A minibinder for a CMP/dCMP-type deaminase domain protein, one variant at a time

The target is the CMP/dCMP-type deaminase domain-containing protein from Candidatus Macondimonas diazotrophica.

Target sequence: MGAKVDKWTLRFLSMAQSVARWSKDPSTRVGAVLVSPDRRIVIPGYNGLPRGIEDSTDRLLNREWKLRTILHAEHNAILTARQDVSGWTMYVTHHPCSNCAAVMVQSGIGAVHYIRDDAFEDKWRCSLETAGILFKEAGVHVEGHRLWMG

Starting design, a minibinder: SPLLFILRPIAAYLPPNDDDDDDDDPDGEIIIQLPDGEIRIPLNITEEELKDLLKSRFDVPDEMIDEFVDALFAGDEDALDRFFDKYFN

Co-folded model of the target and the binder:
């Protein structure tokens, strides 16, 4: 099976990259697409402050305040679904953090596909290793992808 | 901008001229779920029907919708890239 990425995985990861461009986060813009098993329901999400909360540049540059208030792309997608997402697949531009992994496990997400980013993964290694433990114990399929774009 | 969240998934699924991908339910539909609603798009939607659906649902210039749908059904990926850069950069 080599390293060839399935056509739909490429499509949804590319879609997640486009969604990430709308995040206002000054450091890391994350996009996610949550997809039903039959691929008929598609739910985008990106990291940002909750709806109705002023997301001025000053607030987003206040790192401590941002980290306490920002919602992750994966979490936003799950909240938008408003239905049982057991067995659904999450496509996301970065490896999920431990908190998002816990939410995905609790929600019954069956698979996670993400784009590898060595600098991001080195920076957040402890949280991402914890996420990996949660996914493994819950039987969630997790696959990282490298997308080469010149 | 909720329109971007809708147009991107549409571009991933349409036009469905790919018999080799096997998702062959011609009367199925794609549901794009957003925080404030959903949009349902039949997999067998015609170019004119898609234009009508998008123009009726969103308060944007008709020319914008025409440009998107024309590029989409022509299979012109460069035109689609230029469209997204032009309107959603």
């Amino acid at each position: 099976m080599g390293a060839k990425v399935d056509k739909w995985t490429l499509r949804f990861l590319s879609m997640a990259q486009s969604v990430a461009r709308w995040s206002k986060d000054p450091s890391t813009r994350v996009g996610a697409v949550l997809v039903s098993p039959d691929r008929r329901i598609v739910i985008p999400g990106y990291n940002g402050l909750p709806r109705g909360i002023e997301d001025s540049t000053d607030r987003l540059l206040n790192r401590e305040w941002k980290l306490r208030t920002i919602l992750h792309a994966e979490h936003n997608a799950i909240l938008t679904a408003r239905q049982d997402v057991s067995g659904w697949t999450m496509y996301v531009t970065h490896h999920p953090c431990s908190n998002c992994a816990a939410v995905m496990v609790q929600s019954g997400i069956g698979a996670v596909h993400y784009i590898r980013d060595d600098a991001f993964e080195d920076k957040w290694r402890c949280s991402l290793e914890t996420a990996g433990i949660l996914f493994k114990e819950a039987g969630v399929h997790v696959e990282g992808h490298r997308l080469w774009m010149g | 901008s909720p329109l971007l969240f809708i147009l991107r998934p549409i571009a991933a699924y349409l036009p469905p001229n790919d018999d080799d991908d096997d998702d062959d339910d011609p009367d199925g539909e794609i549901i794009i779920q957003l925080p404030d609603g959903e949009i349902r798009i039949p997999l067998n939607i015609t170019e004119e029907e898609l234009k009508d659906l998008l123009k009726s649902r969103f308060d944007v210039p008709d020319e914008m919708i025409d440009e998107f749908v024309d590029a989409l059904f022509a299979g012109d990926e460069d035109a689609l890239d230029r469209f997204f850069d032009k309107y959603f950069n």

The structures and binding effects described here are plausible, but all of them are computed predictions, not measurements.

The first variant carried N89K, at the very end of the binder's chain. In the starting design, which serves as the first incumbent, N89 came only marginally near the target's R21. As a result of N89K, affinity was predicted to hold. K89 found no lasting partner on the target, and the likely reason is that this chain end contributes little with either side chain. The starting design remained the incumbent.

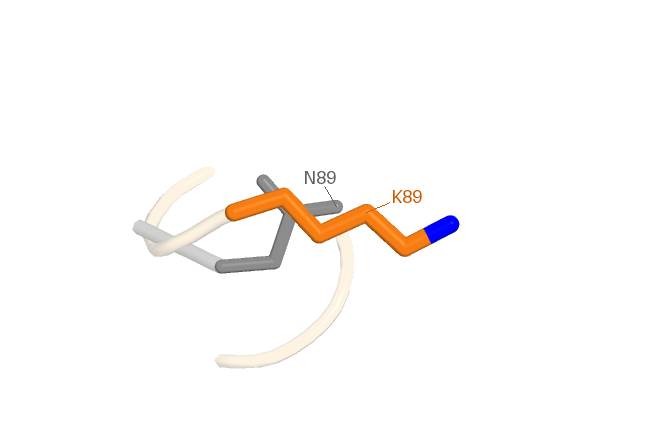
Close-up of N89K, with the old side chain in gray, the new one in orange and any target residues in blue, though none is close enough to be drawn; the old binder is laid onto the new pose. Dashes in these pictures mark polar contacts in a single prediction; some don't hold up in repeat predictions, and the text doesn't count them.

The next variant combined L4G/I30Y/P35Q/D36Y. L4, early in the binder's first helix, lay against the target's W22. I30, in the first strand, was loosely near R39 and R40. P35, in the loop after that strand, rested on T80 and made a backbone hydrogen bond to R82, while its neighbor D36 sat at the edge of R51. So, the L4G/I30Y/P35Q/D36Y variant versus the incumbent: the variant was predicted to bind weaker. The model did not settle on a placement, so there are no new contacts to read. Glycine has no side chain to offer W22, which may have contributed, but four mutations arrived together and none can be singled out. The incumbent stayed.

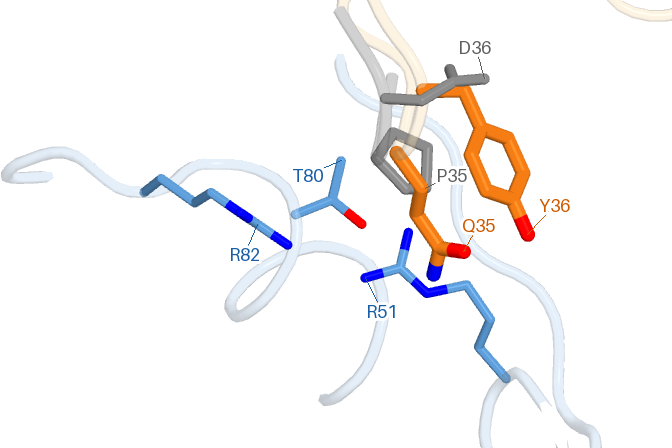
Close-up of P35Q and D36Y, with the target's R51, T80 and R82.

Then came Q33F, in the middle of the binder's first strand. Q33 paired backbone to backbone with the target's V42, and its side chain lay against I43 and T80. Let's talk about Q33F. It was predicted to hurt binding to the target. The modelled complex lost its definition, so F33's own contacts are unknown. A plausible reason is size and polarity: a bulky, nonpolar ring replaced a slimmer, polar side chain. The mutation was not kept.

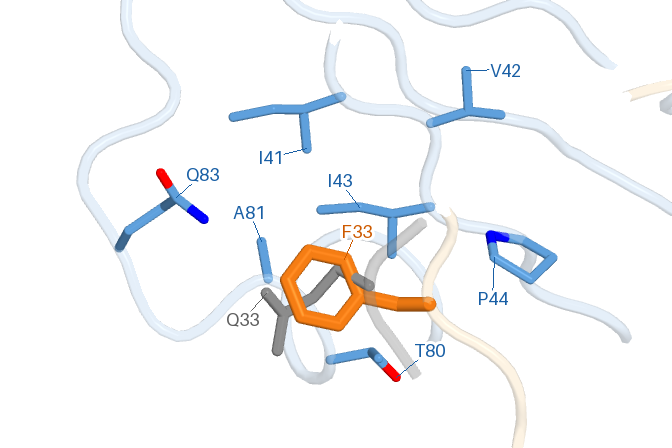
Close-up of Q33F, with the target's I41, V42, I43, P44, T80, A81 and Q83.

One position along, L34I was tried. L34 sat against the target's P44. As a result of L34I, affinity was predicted to hold. I34 made only light contact with P44, T80 and R82. Elsewhere, however, the binder's Q33 now reached I41, and D36 formed a salt bridge with R51. These additions may have offset the weaker grip on P44. The incumbent kept L34.

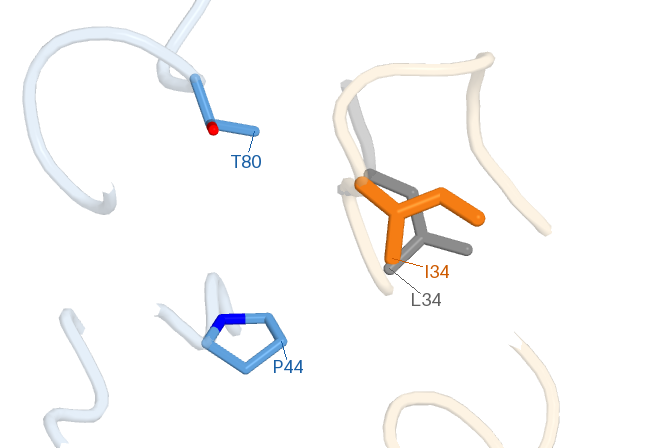
Close-up of L34I, with the target's P44 and T80.

P9R changed a residue in the first helix. P9 nestled against the target's M15 and V42, both nonpolar. So, the P9R variant versus the incumbent: the variant was predicted to bind weaker. No reliable arrangement of the complex emerged. Arginine is long and positively charged, which probably suits this nonpolar spot poorly, the more so with the target's own R39 nearby. P9 stayed.

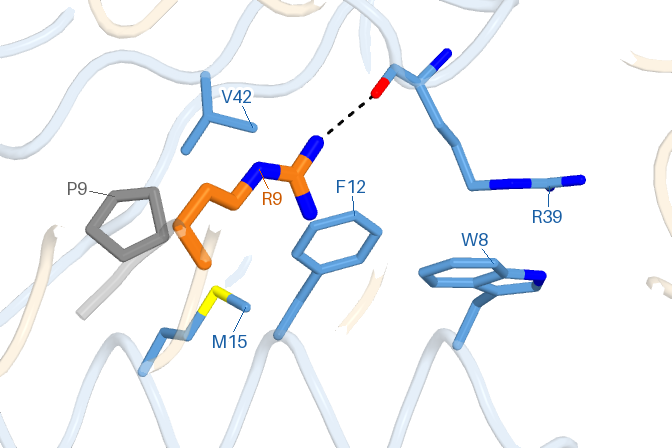
Close-up of P9R, with the target's W8, F12, M15, R39 and V42.

P35Q, seen earlier in company, was now made alone. P35 still touched T80 and made its backbone hydrogen bond to R82. Let's talk about P35Q. It was not predicted to change binding to the target. Q35 remained against T80, although the hydrogen bond to R82 was no longer seen. Keeping the T80 contact may have been enough. The incumbent was unchanged, and P35 remained.

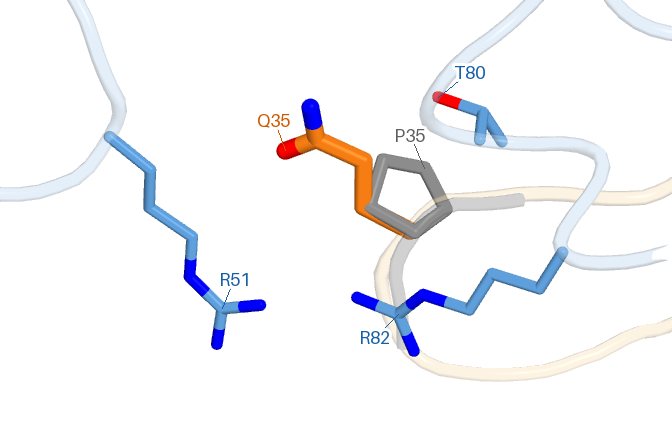
Close-up of P35Q, with the target's R51, T80 and R82.

A broader variant carried L4W/Y13R/D21Y/F88P. L4 lay against W22. Y13, in the first helix, touched W8, F12, R39 and V42, and its side chain hydrogen-bonded to the backbone of R39. D21, in the acidic loop after that helix, formed a salt bridge with K7. F88, in the last helix, only grazed R21 and W22. As a result of L4W/Y13R/D21Y/F88P, affinity was predicted to decrease sharply. The model offered no trustworthy placement. Charge may be part of the reason, since Y13R brings a positive charge near R39 and D21Y removes K7's negative partner. The four effects cannot be separated, and none of the mutations was kept.

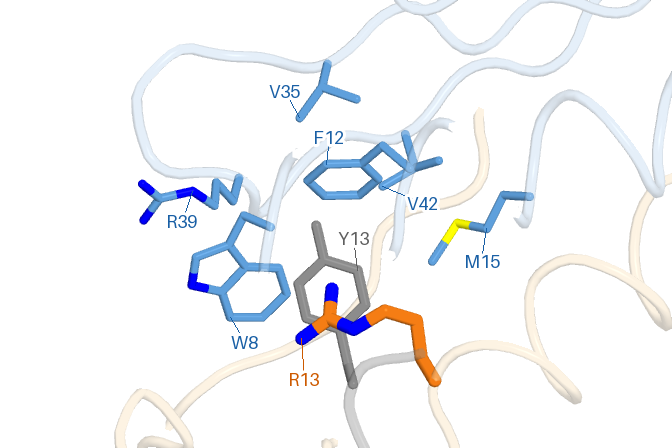
Close-up of Y13R, with the target's W8, F12, M15, V35, R39 and V42.

The next pair was S1L/Y13D. S1, at the start of the chain, came only loosely near W22, while Y13 held the contacts just described. So, the S1L/Y13D variant versus the incumbent: the variant was predicted to bind weaker. The binder shifted on the target, and neither L1 nor D13 kept a steady contact. P2 moved onto W22 and I6 onto M15 and V19, but L4 lost W22 and F5 lost Y46. A small charged side chain is probably a poor stand-in for an aromatic ring beside W8 and F12, though S1L may share the blame. The incumbent stayed.

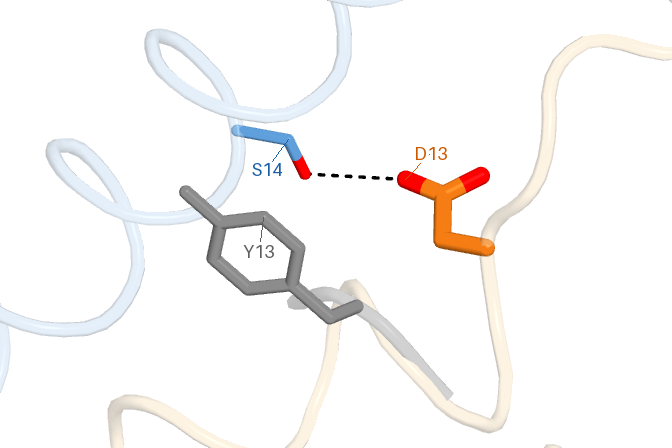
Close-up of Y13D, with the target's S14 and the old binder laid onto the new pose.

S1G changed the first residue alone. S1 was still only loosely near W22. Let's talk about S1G. It was predicted to help binding to the target. The backbone of G1 now hydrogen-bonded to W22. Farther away, the side chain of Q33 hydrogen-bonded to the backbone of T80 and also touched A81. Glycine's lack of a side chain may have let the chain end come closer to W22. This variant became the incumbent, so G1 was carried forward.

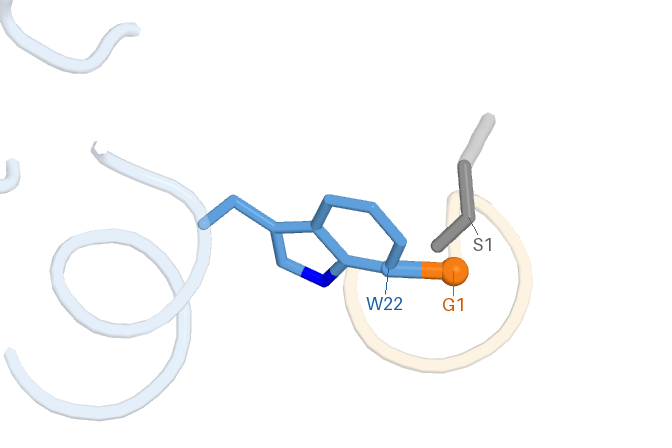
Close-up of S1G, with the target's W22.

From there, a variant took on D20F/D24R/E29V/L43E. D20, in the acidic loop, formed a salt bridge with K7 and lay against it. D24, in the same loop, was loosely near R39 and R40. E29, in the first strand, and L43, in a later loop, each came marginally near R40. As a result of D20F/D24R/E29V/L43E, affinity was predicted to decrease sharply. F20 held on to nothing, and R24 sat near R11, a like charge. V29 still only brushed R40. E43 did gain a salt bridge with R40, as did D25, and D23 hydrogen-bonded to W8. Yet Y13 lost its hydrogen bond to the backbone of R39 and its contact with V42, and Q33 lost A81. Removing negative charge opposite a basic surface is a likely factor, but the mutations were not tested apart. None was kept.

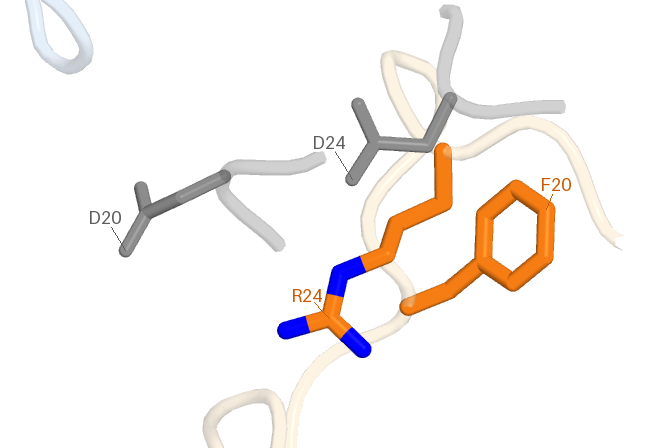
Close-up of D20F and D24R, with the old binder laid onto the new pose and no target residue close enough to be drawn.

Another set of four was D21L/I32T/D36E/L43F. D21 formed a salt bridge with K7. I32, in the first strand, was just within reach of V42, D36 was near R51, and L43 was near R40, all three only lightly. So, the D21L/I32T/D36E/L43F variant versus the incumbent: the variant was predicted to bind much weaker. The binder's position could not be modelled with confidence. Leucine cannot form a salt bridge with K7, which is perhaps the clearest chemical loss, but its share of the result is unknown. The incumbent stayed.

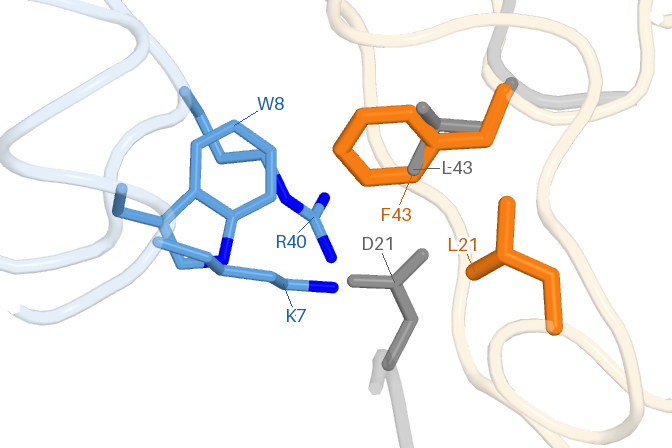
Close-up of L43F and D21L, with the target's K7, W8 and R40 and the variant laid onto the earlier design's pose.

The following variant carried G1N/F5R/Y13H/F88Q. G1 made its backbone hydrogen bond to W22. F5, in the first helix, lay among V19, W22 and Y46. Y13 touched W8, F12 and V42 and hydrogen-bonded to the backbone of R39. F88 made a backbone hydrogen bond to R21. Let's talk about G1N/F5R/Y13H/F88Q. Together they were predicted to hurt binding to the target badly. Again the contacts were left unresolved. F5R places a charge where a nonpolar ring had been, a plausible source of trouble, though the variant does not isolate it. All four mutations were dropped.

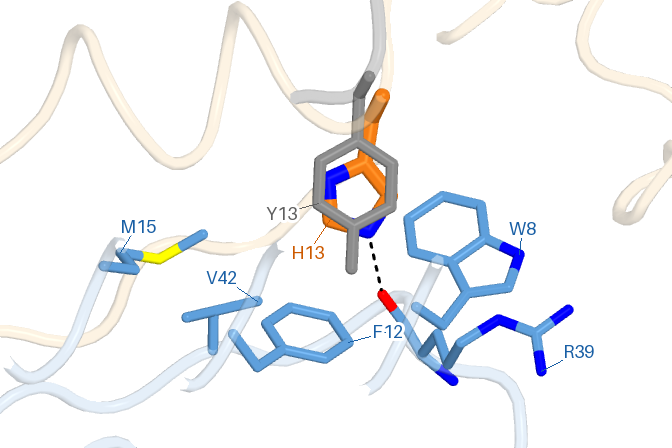
Close-up of Y13H, with the target's W8, F12, M15, R39 and V42.

R8M/L34V came next. R8, in the first helix, hydrogen-bonded to S18 and lay against it; L34 rested on P44. As a result of R8M/L34V, affinity was predicted to decrease. M8 still touched S18, but without the hydrogen bond, and V34 only skimmed T80. Q33 reached I41 but lost its side-chain hydrogen bonds to the backbones of T80 and A81, and the backbone hydrogen bond from A12 to R11 also vanished. Methionine's inability to replace the hydrogen bond to S18 may have mattered, but so may valine's smaller size. Neither mutation was kept.

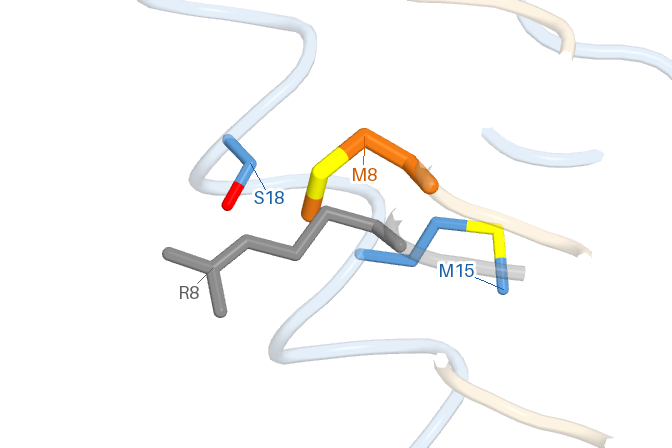
Close-up of R8M, with the target's M15 and S18.

Y13F tested a very small change by itself: phenylalanine is tyrosine without the hydroxyl group. Y13 touched W8, F12 and V42 and hydrogen-bonded to the backbone of R39. So, the Y13F variant versus the incumbent: the variant was predicted to bind much weaker. No dependable complex was modelled. Phenylalanine keeps the ring but cannot make the side-chain hydrogen bond to R39, and that loss is the likely reason. Y13 stayed.

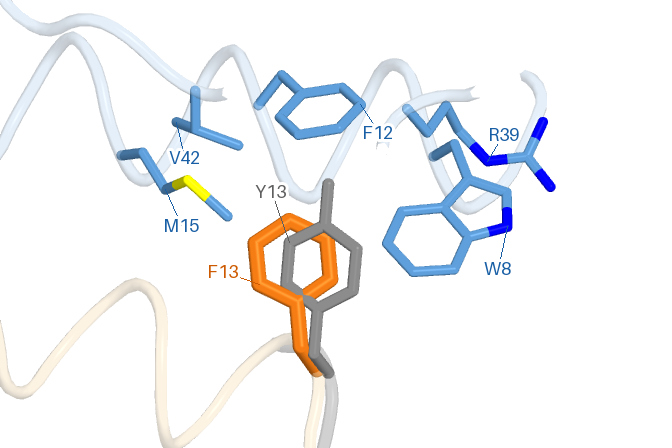
Close-up of Y13F, with the target's W8, F12, M15, R39 and V42 and the variant laid onto the earlier design's pose.

A further variant joined Y13I/D25A/I30E/P35Y. Y13 had the contacts just listed. D25, in the acidic loop, was marginally near R40, and I30 was marginally near R39 and R40. P35 lay against R51 and T80. Let's talk about Y13I/D25A/I30E/P35Y. The combination was predicted to hurt binding to the target badly. The model could not fix the binder in place. Isoleucine, like phenylalanine, cannot make the hydrogen bond to R39, so Y13I is a reasonable suspect, but the other three cannot be cleared. The incumbent stayed.

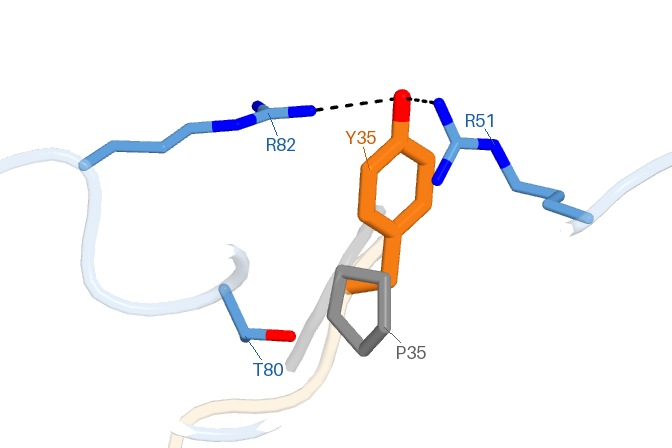
Close-up of P35Y, with the target's R51, T80 and R82.

I30F changed the strand position alone. I30 had only a light touch on R39 and R40. As a result of I30F, affinity was predicted to increase. F30 now lay firmly against R40. A larger, aromatic side chain probably gives the arginine more surface to rest on. This variant became the incumbent, carrying F30 alongside G1.

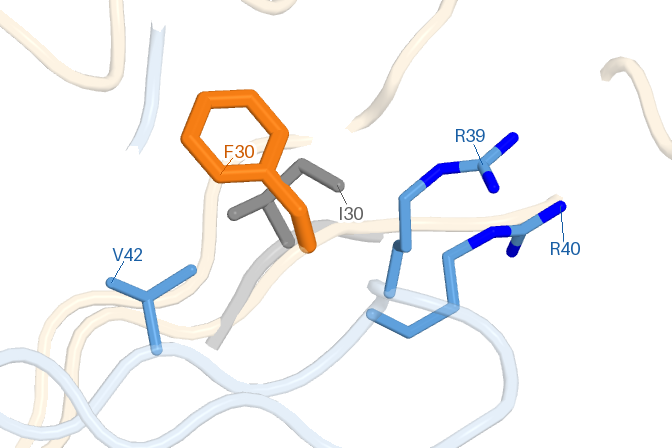
Close-up of I30F, with the target's R39, R40 and V42.

P9V/Y13H altered two neighbors on the first helix. P9 touched M15; Y13 touched W8, F12, R39 and V42 and hydrogen-bonded to the backbone of R39. So, the P9V/Y13H variant versus the incumbent: the variant was predicted to bind tighter. V9 reached both M15 and V42. H13 kept W8 and the hydrogen bond to the backbone of R39. F5 and R8 gained M15, and A12 gained W8, while R8 lost its hydrogen bond to S18 and A12 lost R11. Histidine can still hydrogen-bond where phenylalanine could not, which may explain why it was tolerated here. The gain belongs to the pair, and both mutations were carried forward.

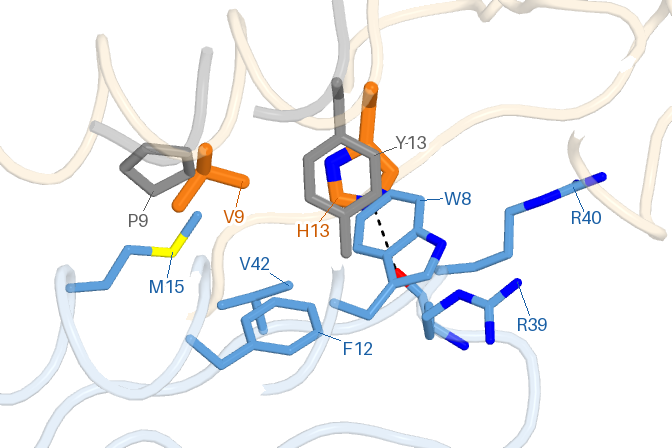
Close-up of Y13H and P9V, with the target's W8, F12, M15, R39, R40 and V42.

I6V, also in the first helix, changed a residue with no steady contact on the target. Let's talk about I6V. It was not predicted to change binding to the target. V6 made no steady contact either. A salt bridge appeared between D22 and R39, without any predicted benefit. The swap is between two similar nonpolar side chains away from the target, so a neutral result is unsurprising. I6 remained.

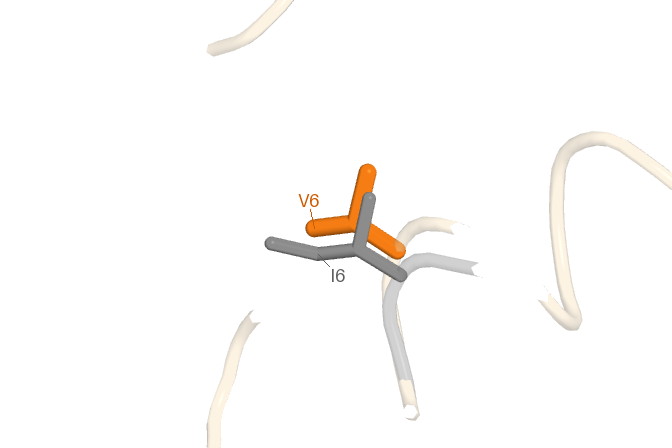
Close-up of I6V, with no target residue close enough to be drawn.

The next variant carried R8K/D18N/L34F/F73Y. R8 touched M15 and L34 touched P44. D18, at the start of the acidic loop, and F73, in the third helix, had no steady contact. As a result of R8K/D18N/L34F/F73Y, affinity was predicted to increase. K8 hydrogen-bonded to both the side chain and the backbone of S14 while staying on M15. F34 kept P44, and N18 and Y73 still touched nothing steadily. The new hydrogen bonds from K8 are the most visible change and may account for some of the gain, but the four mutations were not separated. All were carried forward.

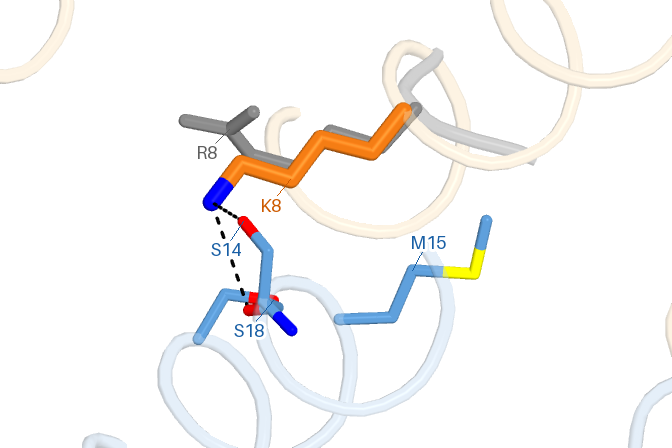
Close-up of R8K, with the target's S14, M15 and S18.

That variant is the overall best of the series, predicted to bind far better than the starting design. It combines S1G, I30F, P9V/Y13H and R8K/D18N/L34F/F73Y.

Final design: GPLLFILKVIAAHLPPNNDDDDDDDPDGEFIIQFPDGEIRIPLNITEEELKDLLKSRFDVPDEMIDEFVDALYAGDEDALDRFFDKYFN

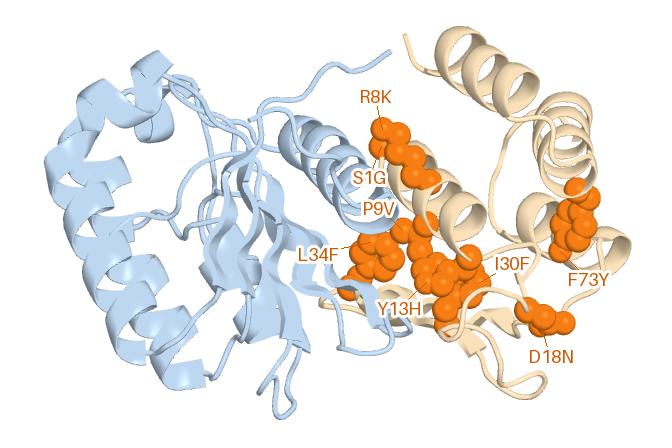
The whole final complex, with the target in pale blue, the binder in pale orange and the side chains that differ from the start as orange spheres.

What does this target want from a binder? The predictions favor a first helix with a nonpolar face. F5 sits among M15, V19, W22, V42 and P44, and position 9 calls for a compact nonpolar residue, proline or valine, rather than arginine. Position 13 needs a ring that can also hydrogen-bond to the backbone of R39. Tyrosine and histidine both appear in favored designs, whereas phenylalanine alone was predicted to be much worse. Position 8 seems to suit a long side chain able to hydrogen-bond, with lysine reaching S14 in the final design. At the chain's start, glycine is favored beside W22.

In the first strand, the predictions favor keeping Q33, which pairs with V42 and hydrogen-bonds to T80, A81 and Q83, and placing phenylalanine at position 30 against R40. Position 34 should stay nonpolar and large enough to reach P44; isoleucine was neutral, and phenylalanine was part of a favored set. Position 35 accepts proline or glutamine.

The target's K7, R11, R39 and R40 make a basic surface, and the acidic loop answers it, with D20 on K7 and D22 on R39 in the final design. Variants that stripped acids at positions 20, 21, 24 or 25 all fared much worse, but always alongside other mutations, so keeping those charges is sensible advice, not an isolated finding. D18 is an exception, since D18N came within a favored set. Above all, the predictions advise against putting positive charge into the nonpolar helix face or beside the target's arginines, and against giving up the hydrogen bond from position 13.